The target is a phage portal protein from a Bacillota bacterium.

Target sequence: MIQVAKDDVLKGLKKFKRLAKQDLLASSLTSNPDFWKAQAESRRQKYSELMELVEARGVDLAFETAAAEYAKLPLFDTQENVDPQLRGTQQALEMFFTLLGMGPEQMQFLRTSGTLATDSDGWQAEKAMEV

Starting antibody Fv, with heavy (HC) and light (LC) chains each numbered sequentially: VH: QVQLVQSGAEVKKPGSSVKVSCKASGYTFTDYPIHWVRQAPGQGLEWMGIINPYYGRTYYNQRFKGRVTITADESTSTAYMELSSLRSEDTAVYYCARPKSIFFGFLYWGQGTLVTVSS VL: DIVMTQTPLSLSVTPGQPASISCRSSQSETKNDYLALTHWYLQKPGQSPQLLIYKVSNRASGVPDRFSGSGSGTDFTLKISRVEAEDVGVYYCMQSSLESYTFGQGTKLEIK

In silico complex, binder last:
Amino acid sequence: MIQVAKDDVLKGLKKFKRLAKQDLLASSLTSNPDFWKAQAESRRQKYSELMELVEARGVDLAFETAAAEYAKLPLFDTQENVDPQLRGTQQALEMFFTLLGMGPEQMQFLRTSGTLATDSDGWQAEKAMEV
Amino acid sequence: QVQLVQSGAEVKKPGSSVKVSCKASGYTFTDYPIHWVRQAPGQGLEWMGIINPYYGRTYYNQRFKGRVTITADESTSTAYMELSSLRSEDTAVYYCARPKSIFFGFLYWGQGTLVTVSS
Amino acid sequence: DIVMTQTPLSLSVTPGQPASISCRSSQSETKNDYLALTHWYLQKPGQSPQLLIYKVSNRASGVPDRFSGSGSGTDFTLKISRVEAEDVGVYYCMQSSLESYTFGQGTKLEIK
């Protein structure tokens, strides 16, 4: 069970969303504005989605959903061939896991252990990933 | 219904390798990881490692690191576990298992594959 | 490495009587241990293990309500309120964590 309080998670996500907006506004000052704009907007949107999910469904289900998405991300071990939207999504998910107290080794294990679907009794009708 | 069906028993000599298969059915193969667990005769269960078939990502129990290789073939919905440099203490029943969900217990188990290592 | 220690290793119970099996995890030196979760399995003679309890206290589908799990921190317990003949076998706890999966050494349950 995730033991970080819902309100503390929401406060952290709100801070990260604000920082992503600042990065979005500052993207024109970089050597590659289109890339950093897309990355910052992707982070901002993902933090908003995580906040909504935590608020509506709680921290445990938000974690399971985020872990499933994270397990399906391609590897970003190099800077080459990196889609800025996917990179922003990865970074937002990793910051969320950091709020939950996870370090890099645990995140690496999550990429292996994650699933697209859960067997929980209250959620199956909306997922449509097992037809 | 979810099923994990494993390959048949094997007899091997020390120093050789064995490759056990685990064919999955009844679910989308790339949606769940497959774990490998072994049980020596009269002994308890020992976790060996995991593969997520989506990108073929693996993570191994360090006790077996360097000797175990876990792979998956999406086209046949089959996971494989290969154990090299076999010793007599590797004699065991080898199971594949699929979790219920992330950080959940292993809900589905294969029938087990006896590997006997003898000189 | 996490070590899961089960007690007792063997248990002989009169039908209809309760049984209790304990599982204790070794203390991790990491601060991220709070995501570690304990599960329970029964392996009946000649069979593959079957999941009884996941995430400390949740019964798997089809598991009778005479089985219950509890615990927190490093100490976890499986209880059978009234043992039946079909409950014979070896019980294993397992801890899933963000680093590994570790089984206890097992507890053999027999009927007197």
């Amino acid at each position: 069970m995730i033991q970080v309080a819902k309100d503390d998670v929401l406060k952290g996500l709100k801070k990260f969303k604000r920082l992503a907006k600042q990065d979005l506004l500052a993207s024109s000052l970089t050597s590659n504005p289109d890339f950093w704009k897309a990355q910052a907007e992707s982070r901002r949107q993902k933090y908003s989605e995580l906040m909504e999910l935590v608020e509506a469904r709680g921290v445990d289900l938000a974690f399971e959903t985020a872990a499933a998405e994270y397990a399906k991300l391609p590897l970003f071990d190099t800077q080459e061939n990196v889609d800025p939207q996917l990179r922003g999504t990865q970074q937002a998910l990793e910051m969320f896991f950091t709020l939950l107290g996870m370090g890099p080794e645990q995140m690496q294990f999550l990429r292996t252990s994650g699933t697209l679907a859960t067997d929980s009794d209250g959620w199956q009708a909306e997922k449509a990933m097992e037809v | 219904q979810v099923q994990l069906v494993q390959s048949g028993a094997e007899v091997k000599k020390p120093g050789s390798s064995v490759k056990v298969s685990c064919k999955a059915s009844g679910y989308t193969f790339t949606d769940y990881p497959i774990h490998w667990v072994r049980q020596a005769p009269g002994q308890g269960l020992e976790w060996m490692g995991i593969i997520n078939p989506y990108y073929g990502r693996t993570y191994y129990n360090q006790r077996f690191k360097g000797r175990v290789t876990i792979t998956a073939d999406e086209s046949t919905s089959t996971a494989y576990m290969e154990l090299s440099s076999l010793r007599s203490e590797d004699t065991a029943v080898y199971y594949c298992a699929r979790p219920k969900s992330i950080f959940f217990g292993f809900l589905y188990w294969g029938q087990g594959t006896l590997v006997t290592v003898s000189s | 490495d996490i070590v899961m220690t089960q007690t007792p290793l063997s248990l002989s119970v009169t039908p209809g009587q309760p049984a209790s099996i304990s599982c204790r995890s070794s203390q991790s030196e990491t601060k991220n241990d709070y995501l570690a979760l304990t599960h329970w399995y029964l392996q009946k003679p000649g069979q593959s293990p079957q999941l009884l309890i996941y995430k400390v206290s949740n019964r798997a589908s089809g598991v009778p309500d005479r089985f219950s799990g509890s615990g927190s921190g490093t100490d976890f317990t499986l209880k059978i309120s009234r043992v039946e003949a079909e409950d014979v076998g070896v019980y294993y706890c397992m801890q899933s964590s963000l680093e590994s999966y570790t089984f206890g050494q097992g507890t053999k349950l027999e009927i007197k």

None of these binders has been made or tested, and all structures and binding effects are predictions.

## Design 1: LC Y34L

LC Y34, in CDR-L1, rests against target L100. With leucine in its place, the design ranks about level with the start, which remains the current lead. Leucine keeps that contact and adds target G101, so a smaller hydrophobic side chain seems sufficient here.

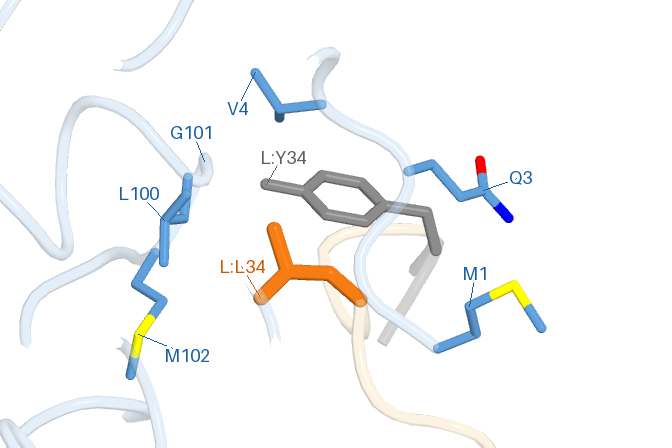
LC Y34L near target L100 and G101, with the old side chain gray, the new one orange and target residues blue. In every panel, a dashed line is a polar contact in that particular model; the text counts only contacts that most of the models share.

## Design 2: LC L98I

This mutation puts isoleucine in CDR-L3, where LC L98 touches target M102 and Q106. The design is predicted to bind worse than the current lead. No reliable bound structure emerges, but branching closer to the backbone may fit this spot poorly.

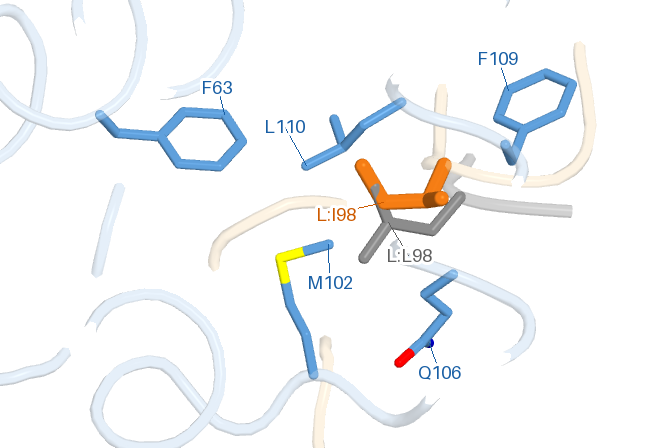
LC L98I beside target M102, Q106 and F109.

## Design 3: HC Y55V

HC Y55, in CDR-H2, lies against target K72, L73 and P74 and hydrogen-bonds to the K72 backbone. Changing it to valine leaves predicted binding about the same, and the current lead stays. Valine only grazes the target, while HC N52 trades its hydrogen bonds to the target T112 and G114 backbones for one to R111. The tyrosine's hydrogen bond appears dispensable.

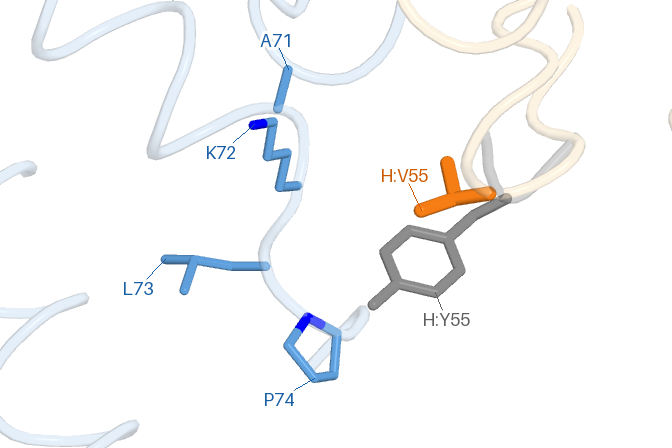
HC Y55V with target A71, K72, L73 and P74.

## Design 4: HC Y54I, S101Q and F104H

HC Y54, in CDR-H2, contacts target K72. In CDR-H3, HC S101 brushes target T115 and HC F104 meets target E64. Mutated together, they give a design that ranks alongside the current lead and is not kept. The glutamine reaches target T118, while the isoleucine and histidine make only faint contact. Gains and losses may cancel, but they cannot be separated.

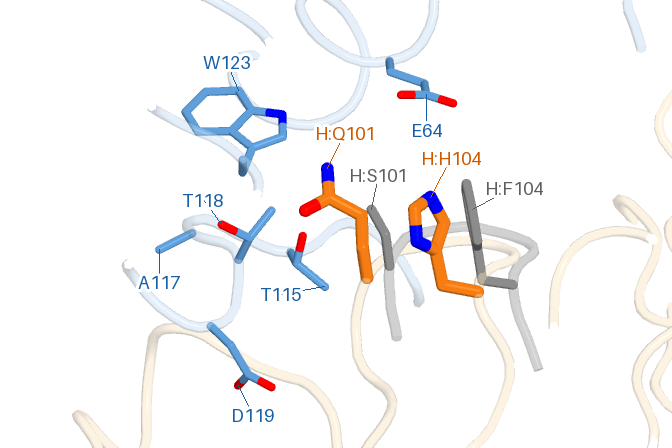
HC S101Q and F104H near target E64, T115 and T118.

## Design 5: HC F103L

Leucine replaces HC F103, a CDR-H3 residue that sits against target F63 and L110. The result is expected to be a stronger binder and becomes the current lead. Leucine retains the F63 contact, while HC F104 gains target W123 and LC Y34 gains target V4. A smaller hydrophobic group may let the surrounding loops settle more comfortably.

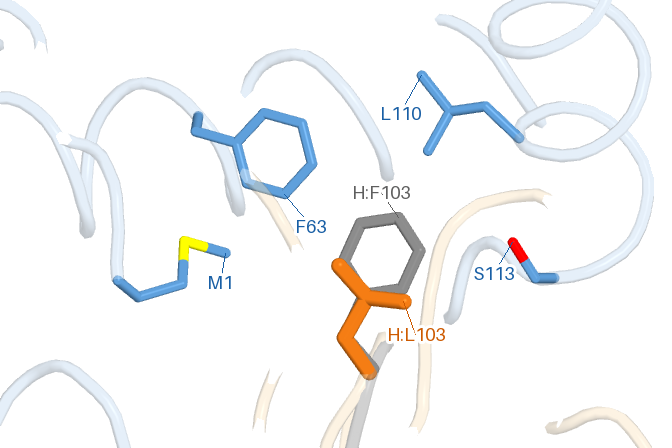
HC F103L beside target F63 and L110.

## Design 6: HC I50E

HC I50, in CDR-H2, lies against target T112 and S113 and here becomes glutamate. This design ranks far lower than the current lead. Its placement on the target is uncertain, but a likely cost is burying a negative charge with no partner to balance it.

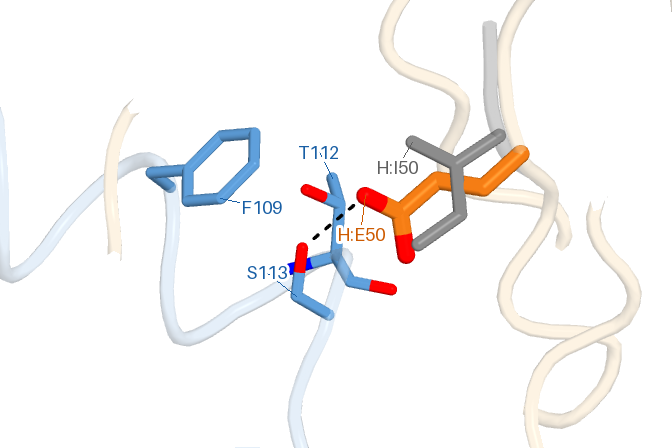
HC I50E with target F109, T112 and S113.

## Design 7: HC L103E

Glutamate now replaces HC L103, the CDR-H3 leucine touching target F63. The design is predicted to bind worse, so leucine stays. There is no dependable model of the new contacts, though a carboxylate would plausibly suit neither the target's F63 ring nor its nearby acidic D60 and E64.

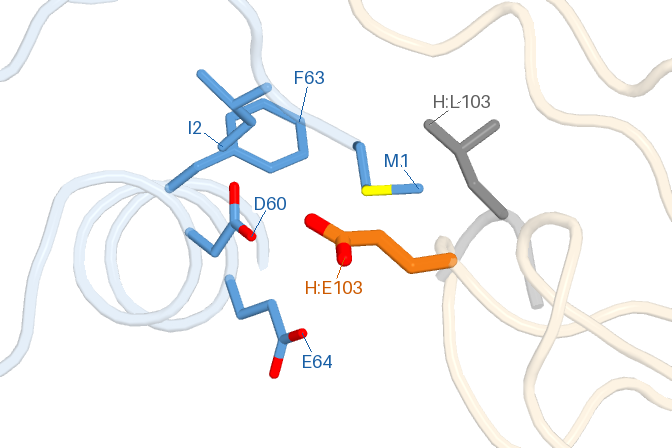
HC L103E near target D60, F63 and E64.

## Design 8: HC F104H, LC E29L and LC T30S

In the current lead, HC F104 touches target G122 and W123, while LC E29 and T30, in CDR-L1, have no consistent target contact. The combination ranks higher, and all three mutations pass into the current lead.

The histidine makes no lasting contact, and LC L29 and S30 only skim target Q106 and G101, respectively. Elsewhere, HC I50 gains target F109 and HC L103 gains target D60 and E64, although HC K100 loses its salt bridge to target D119. The benefit may come from a shift in overall fit, and no single mutation can be credited.

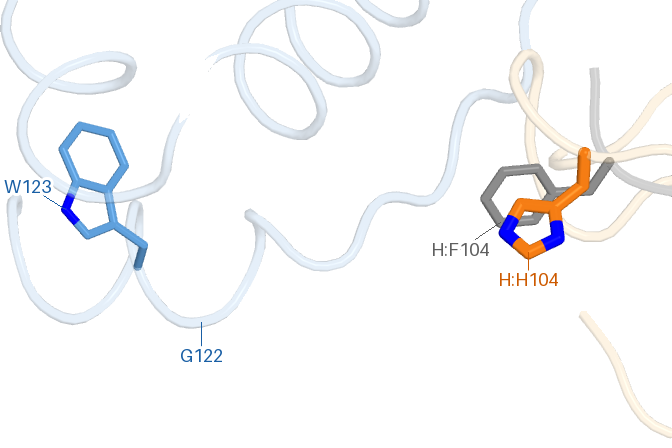
HC F104H with target G122 and W123.

## Design 9: HC D31V, LC L29S and LC K31Y

HC D31, in CDR-H1, forms a backbone-to-backbone hydrogen bond with target L116 and touches target A117. LC L29 and K31 lightly contact target Q106 and G101, respectively. With all three mutated, the design is expected to be a much weaker binder than the current lead. It yields no trustworthy complex, so contacts cannot show which mutation is responsible.

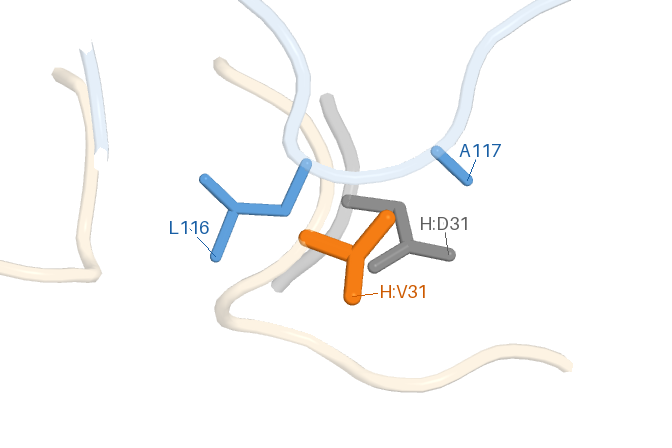
HC D31V beside target L116 and A117.

## Design 10: HC D31N

Here HC D31 alone changes, to asparagine, next to target L116 and A117. The ranking is essentially unchanged, and the current lead keeps aspartate. Asparagine preserves both the backbone hydrogen bond and the packing, which suggests that the negative charge contributes little.

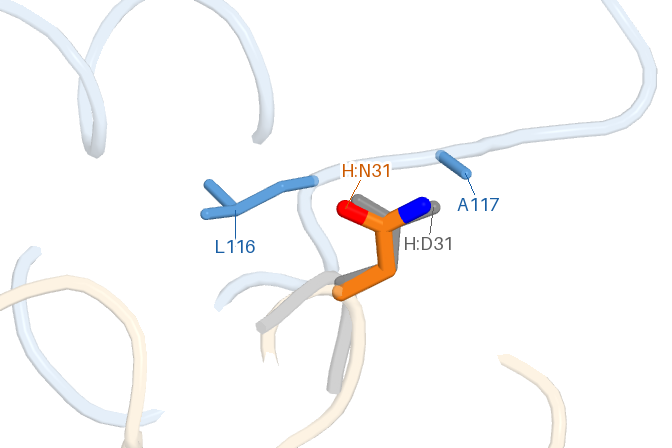
HC D31N beside target L116 and A117.

## Design 11: LC S97F

LC S97, in CDR-L3, hydrogen-bonds through its backbone to target Q106. The phenylalanine variant is predicted to bind about as well as the current lead and is not carried forward. The ring lies against Q106, so new packing may offset the hydrogen bond that disappears.

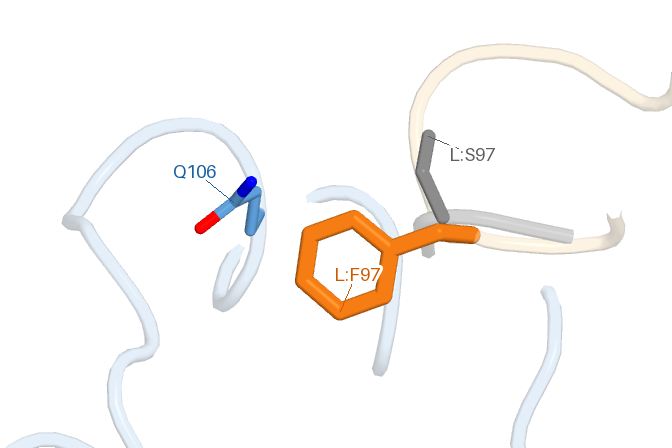
LC S97F next to target Q106.

## Design 12: HC I102K

Lysine replaces HC I102, which nestles from CDR-H3 among target F63, E64, L110 and S113. Predicted binding is far worse than for the current lead. The new contacts cannot be assigned reliably, but this largely hydrophobic pocket probably tolerates a charge poorly, even with target E64 nearby.

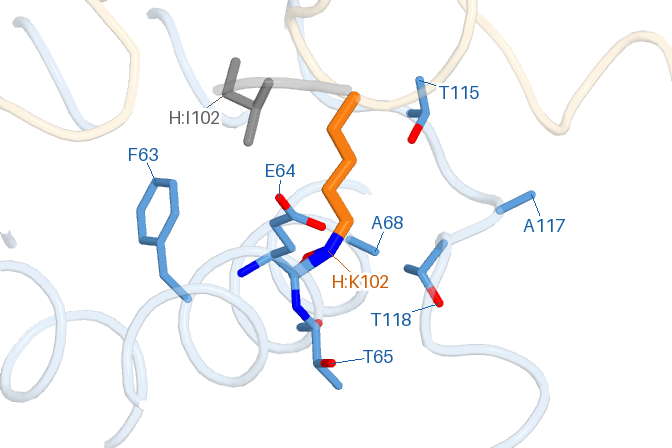
HC I102K near target F63, E64 and T115.

## Design 13: HC N52R

HC N52, in CDR-H2, hydrogen-bonds to the backbone of target T112 and G114. With arginine there, the design ranks far below the current lead. Arginine bonds to the target R111 backbone instead and lies along T112 to G114. HC I50 loses target F109 and T112, and HC Y54 loses target K72, suggesting that the long side chain pushes its neighbors out of place.

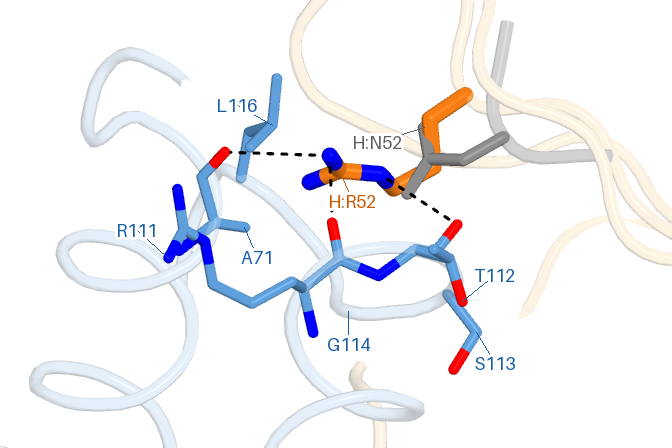
HC N52R with target R111, T112, S113 and G114.

## Design 14: HC Y54I

This mutation from design 4 now appears alone, at a tyrosine that touches target K72 and L116 in the current lead. The design is expected to be a weaker binder. Isoleucine keeps K72 but not L116, and HC N52 loses its hydrogen bond to target G114. The ring's reach may matter, with the different background or accompanying mutations in design 4 perhaps masking its loss.

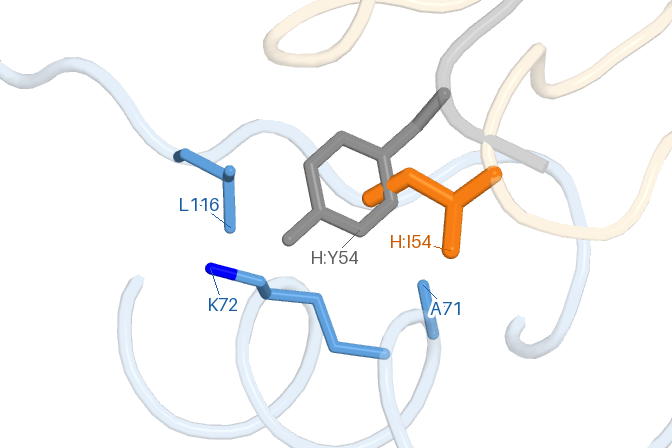
HC Y54I near target A71, K72 and L116.

## Design 15: HC Y55F

This mutation removes the hydroxyl from HC Y55, which touches target K72 and hydrogen-bonds to its backbone. The design is predicted to bind better and becomes the current lead. Phenylalanine rests against target A71 and K72. Since valine was neutral in an earlier background, a large nonpolar ring may suit this spot best. The contacts do not fully explain the gain, because HC N52 and R57 lose hydrogen bonds to target G114 and L73, respectively.

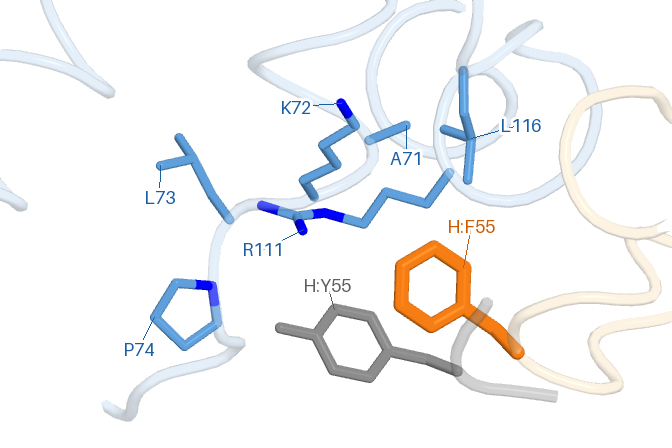
HC Y55F with target A71, K72 and L73.

## Design 16: HC L103G

Glycine removes the side chain of HC L103, which now spans target D60, F63 and E64. The design ranks far lower than the current lead. Glycine has no stable target contact, and HC S101 shifts its hydrogen bond from target E64 to T115. Lost packing and a floppier CDR-H3 are both plausible causes.

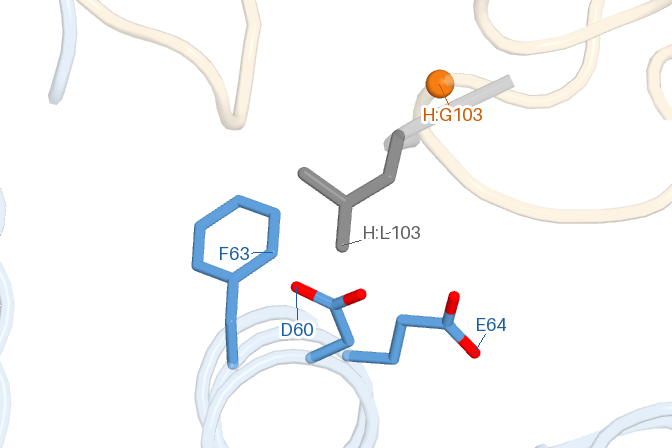
HC L103G near target D60, F63 and E64.

## Design 17: LC E99N

LC E99, in CDR-L3, touches target F109 and sits close to target E105, another negative charge. With asparagine instead, the design is predicted to bind worse than the current lead. The F109 contact survives and the like-charge pairing is gone, so local contacts do not explain the result. LC N32 does lose a hydrogen bond to the target L100 backbone, which may contribute.

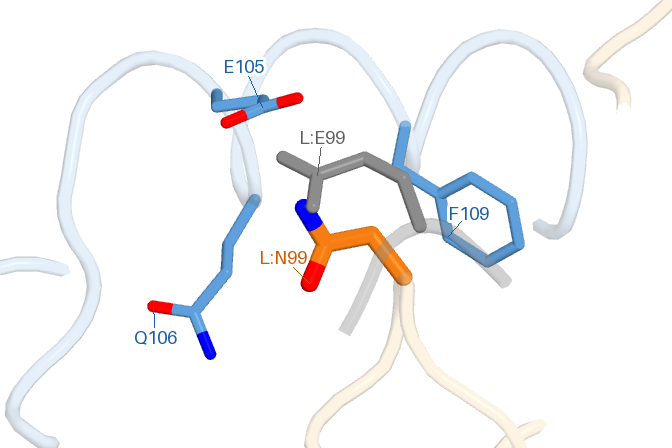
LC E99N beside target E105, Q106 and F109.

## What the predictions favor

The best design overall is design 15, which carries HC Y55F, F103L and F104H with LC E29L and T30S. It ranks far higher than the start, and its interface is predicted with moderate confidence.

Final sequence: VH: QVQLVQSGAEVKKPGSSVKVSCKASGYTFTDYPIHWVRQAPGQGLEWMGIINPYFGRTYYNQRFKGRVTITADESTSTAYMELSSLRSEDTAVYYCARPKSILHGFLYWGQGTLVTVSS VL: DIVMTQTPLSLSVTPGQPASISCRSSQSLSKNDYLALTHWYLQKPGQSPQLLIYKVSNRASGVPDRFSGSGSGTDFTLKISRVEAEDVGVYYCMQSSLESYTFGQGTKLEIK

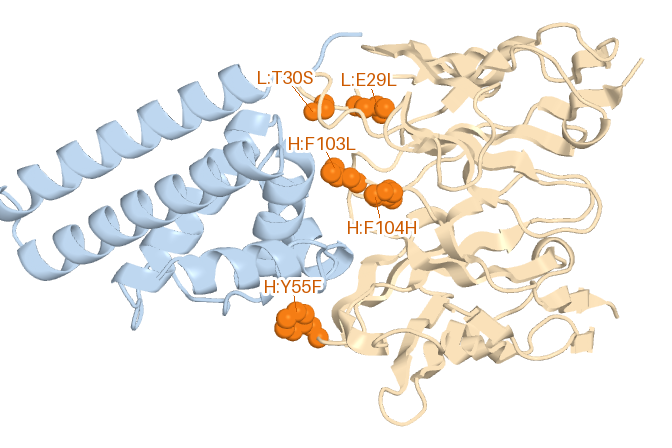
The whole final complex, with the target pale blue, the binder pale orange and side chains that differ from the start as orange spheres.

The predictions favor hydrophobic CDR-H3 side chains against the target helices bearing F63 and L110. Isoleucine suits HC 102, and leucine at HC 103 ranks above phenylalanine, glutamate and glycine. In CDR-H2, they favor nonpolar HC I50 and compact, hydrogen-bonding HC N52 against target T112. Aromatic rings are preferred beside them, with HC Y54 on target L116 and HC F55 on target A71 and K72. HC 31 holds target L116 through its backbone and accepts aspartate or asparagine.

On the light chain, LC Y34 and L35 cover the hydrophobic patch around target L100, while CDR-L3 meets target Q106 and F109. Leucine is preferred to isoleucine at LC 98, and glutamate to asparagine at LC 99. LC 34 tolerates leucine and LC 97 tolerates phenylalanine.

The predictions argue most clearly against placing a charge at HC 50, 102 or 103, crowding HC 52 with arginine, stripping the side chain from HC 103, or combining HC D31V with LC L29S and K31Y.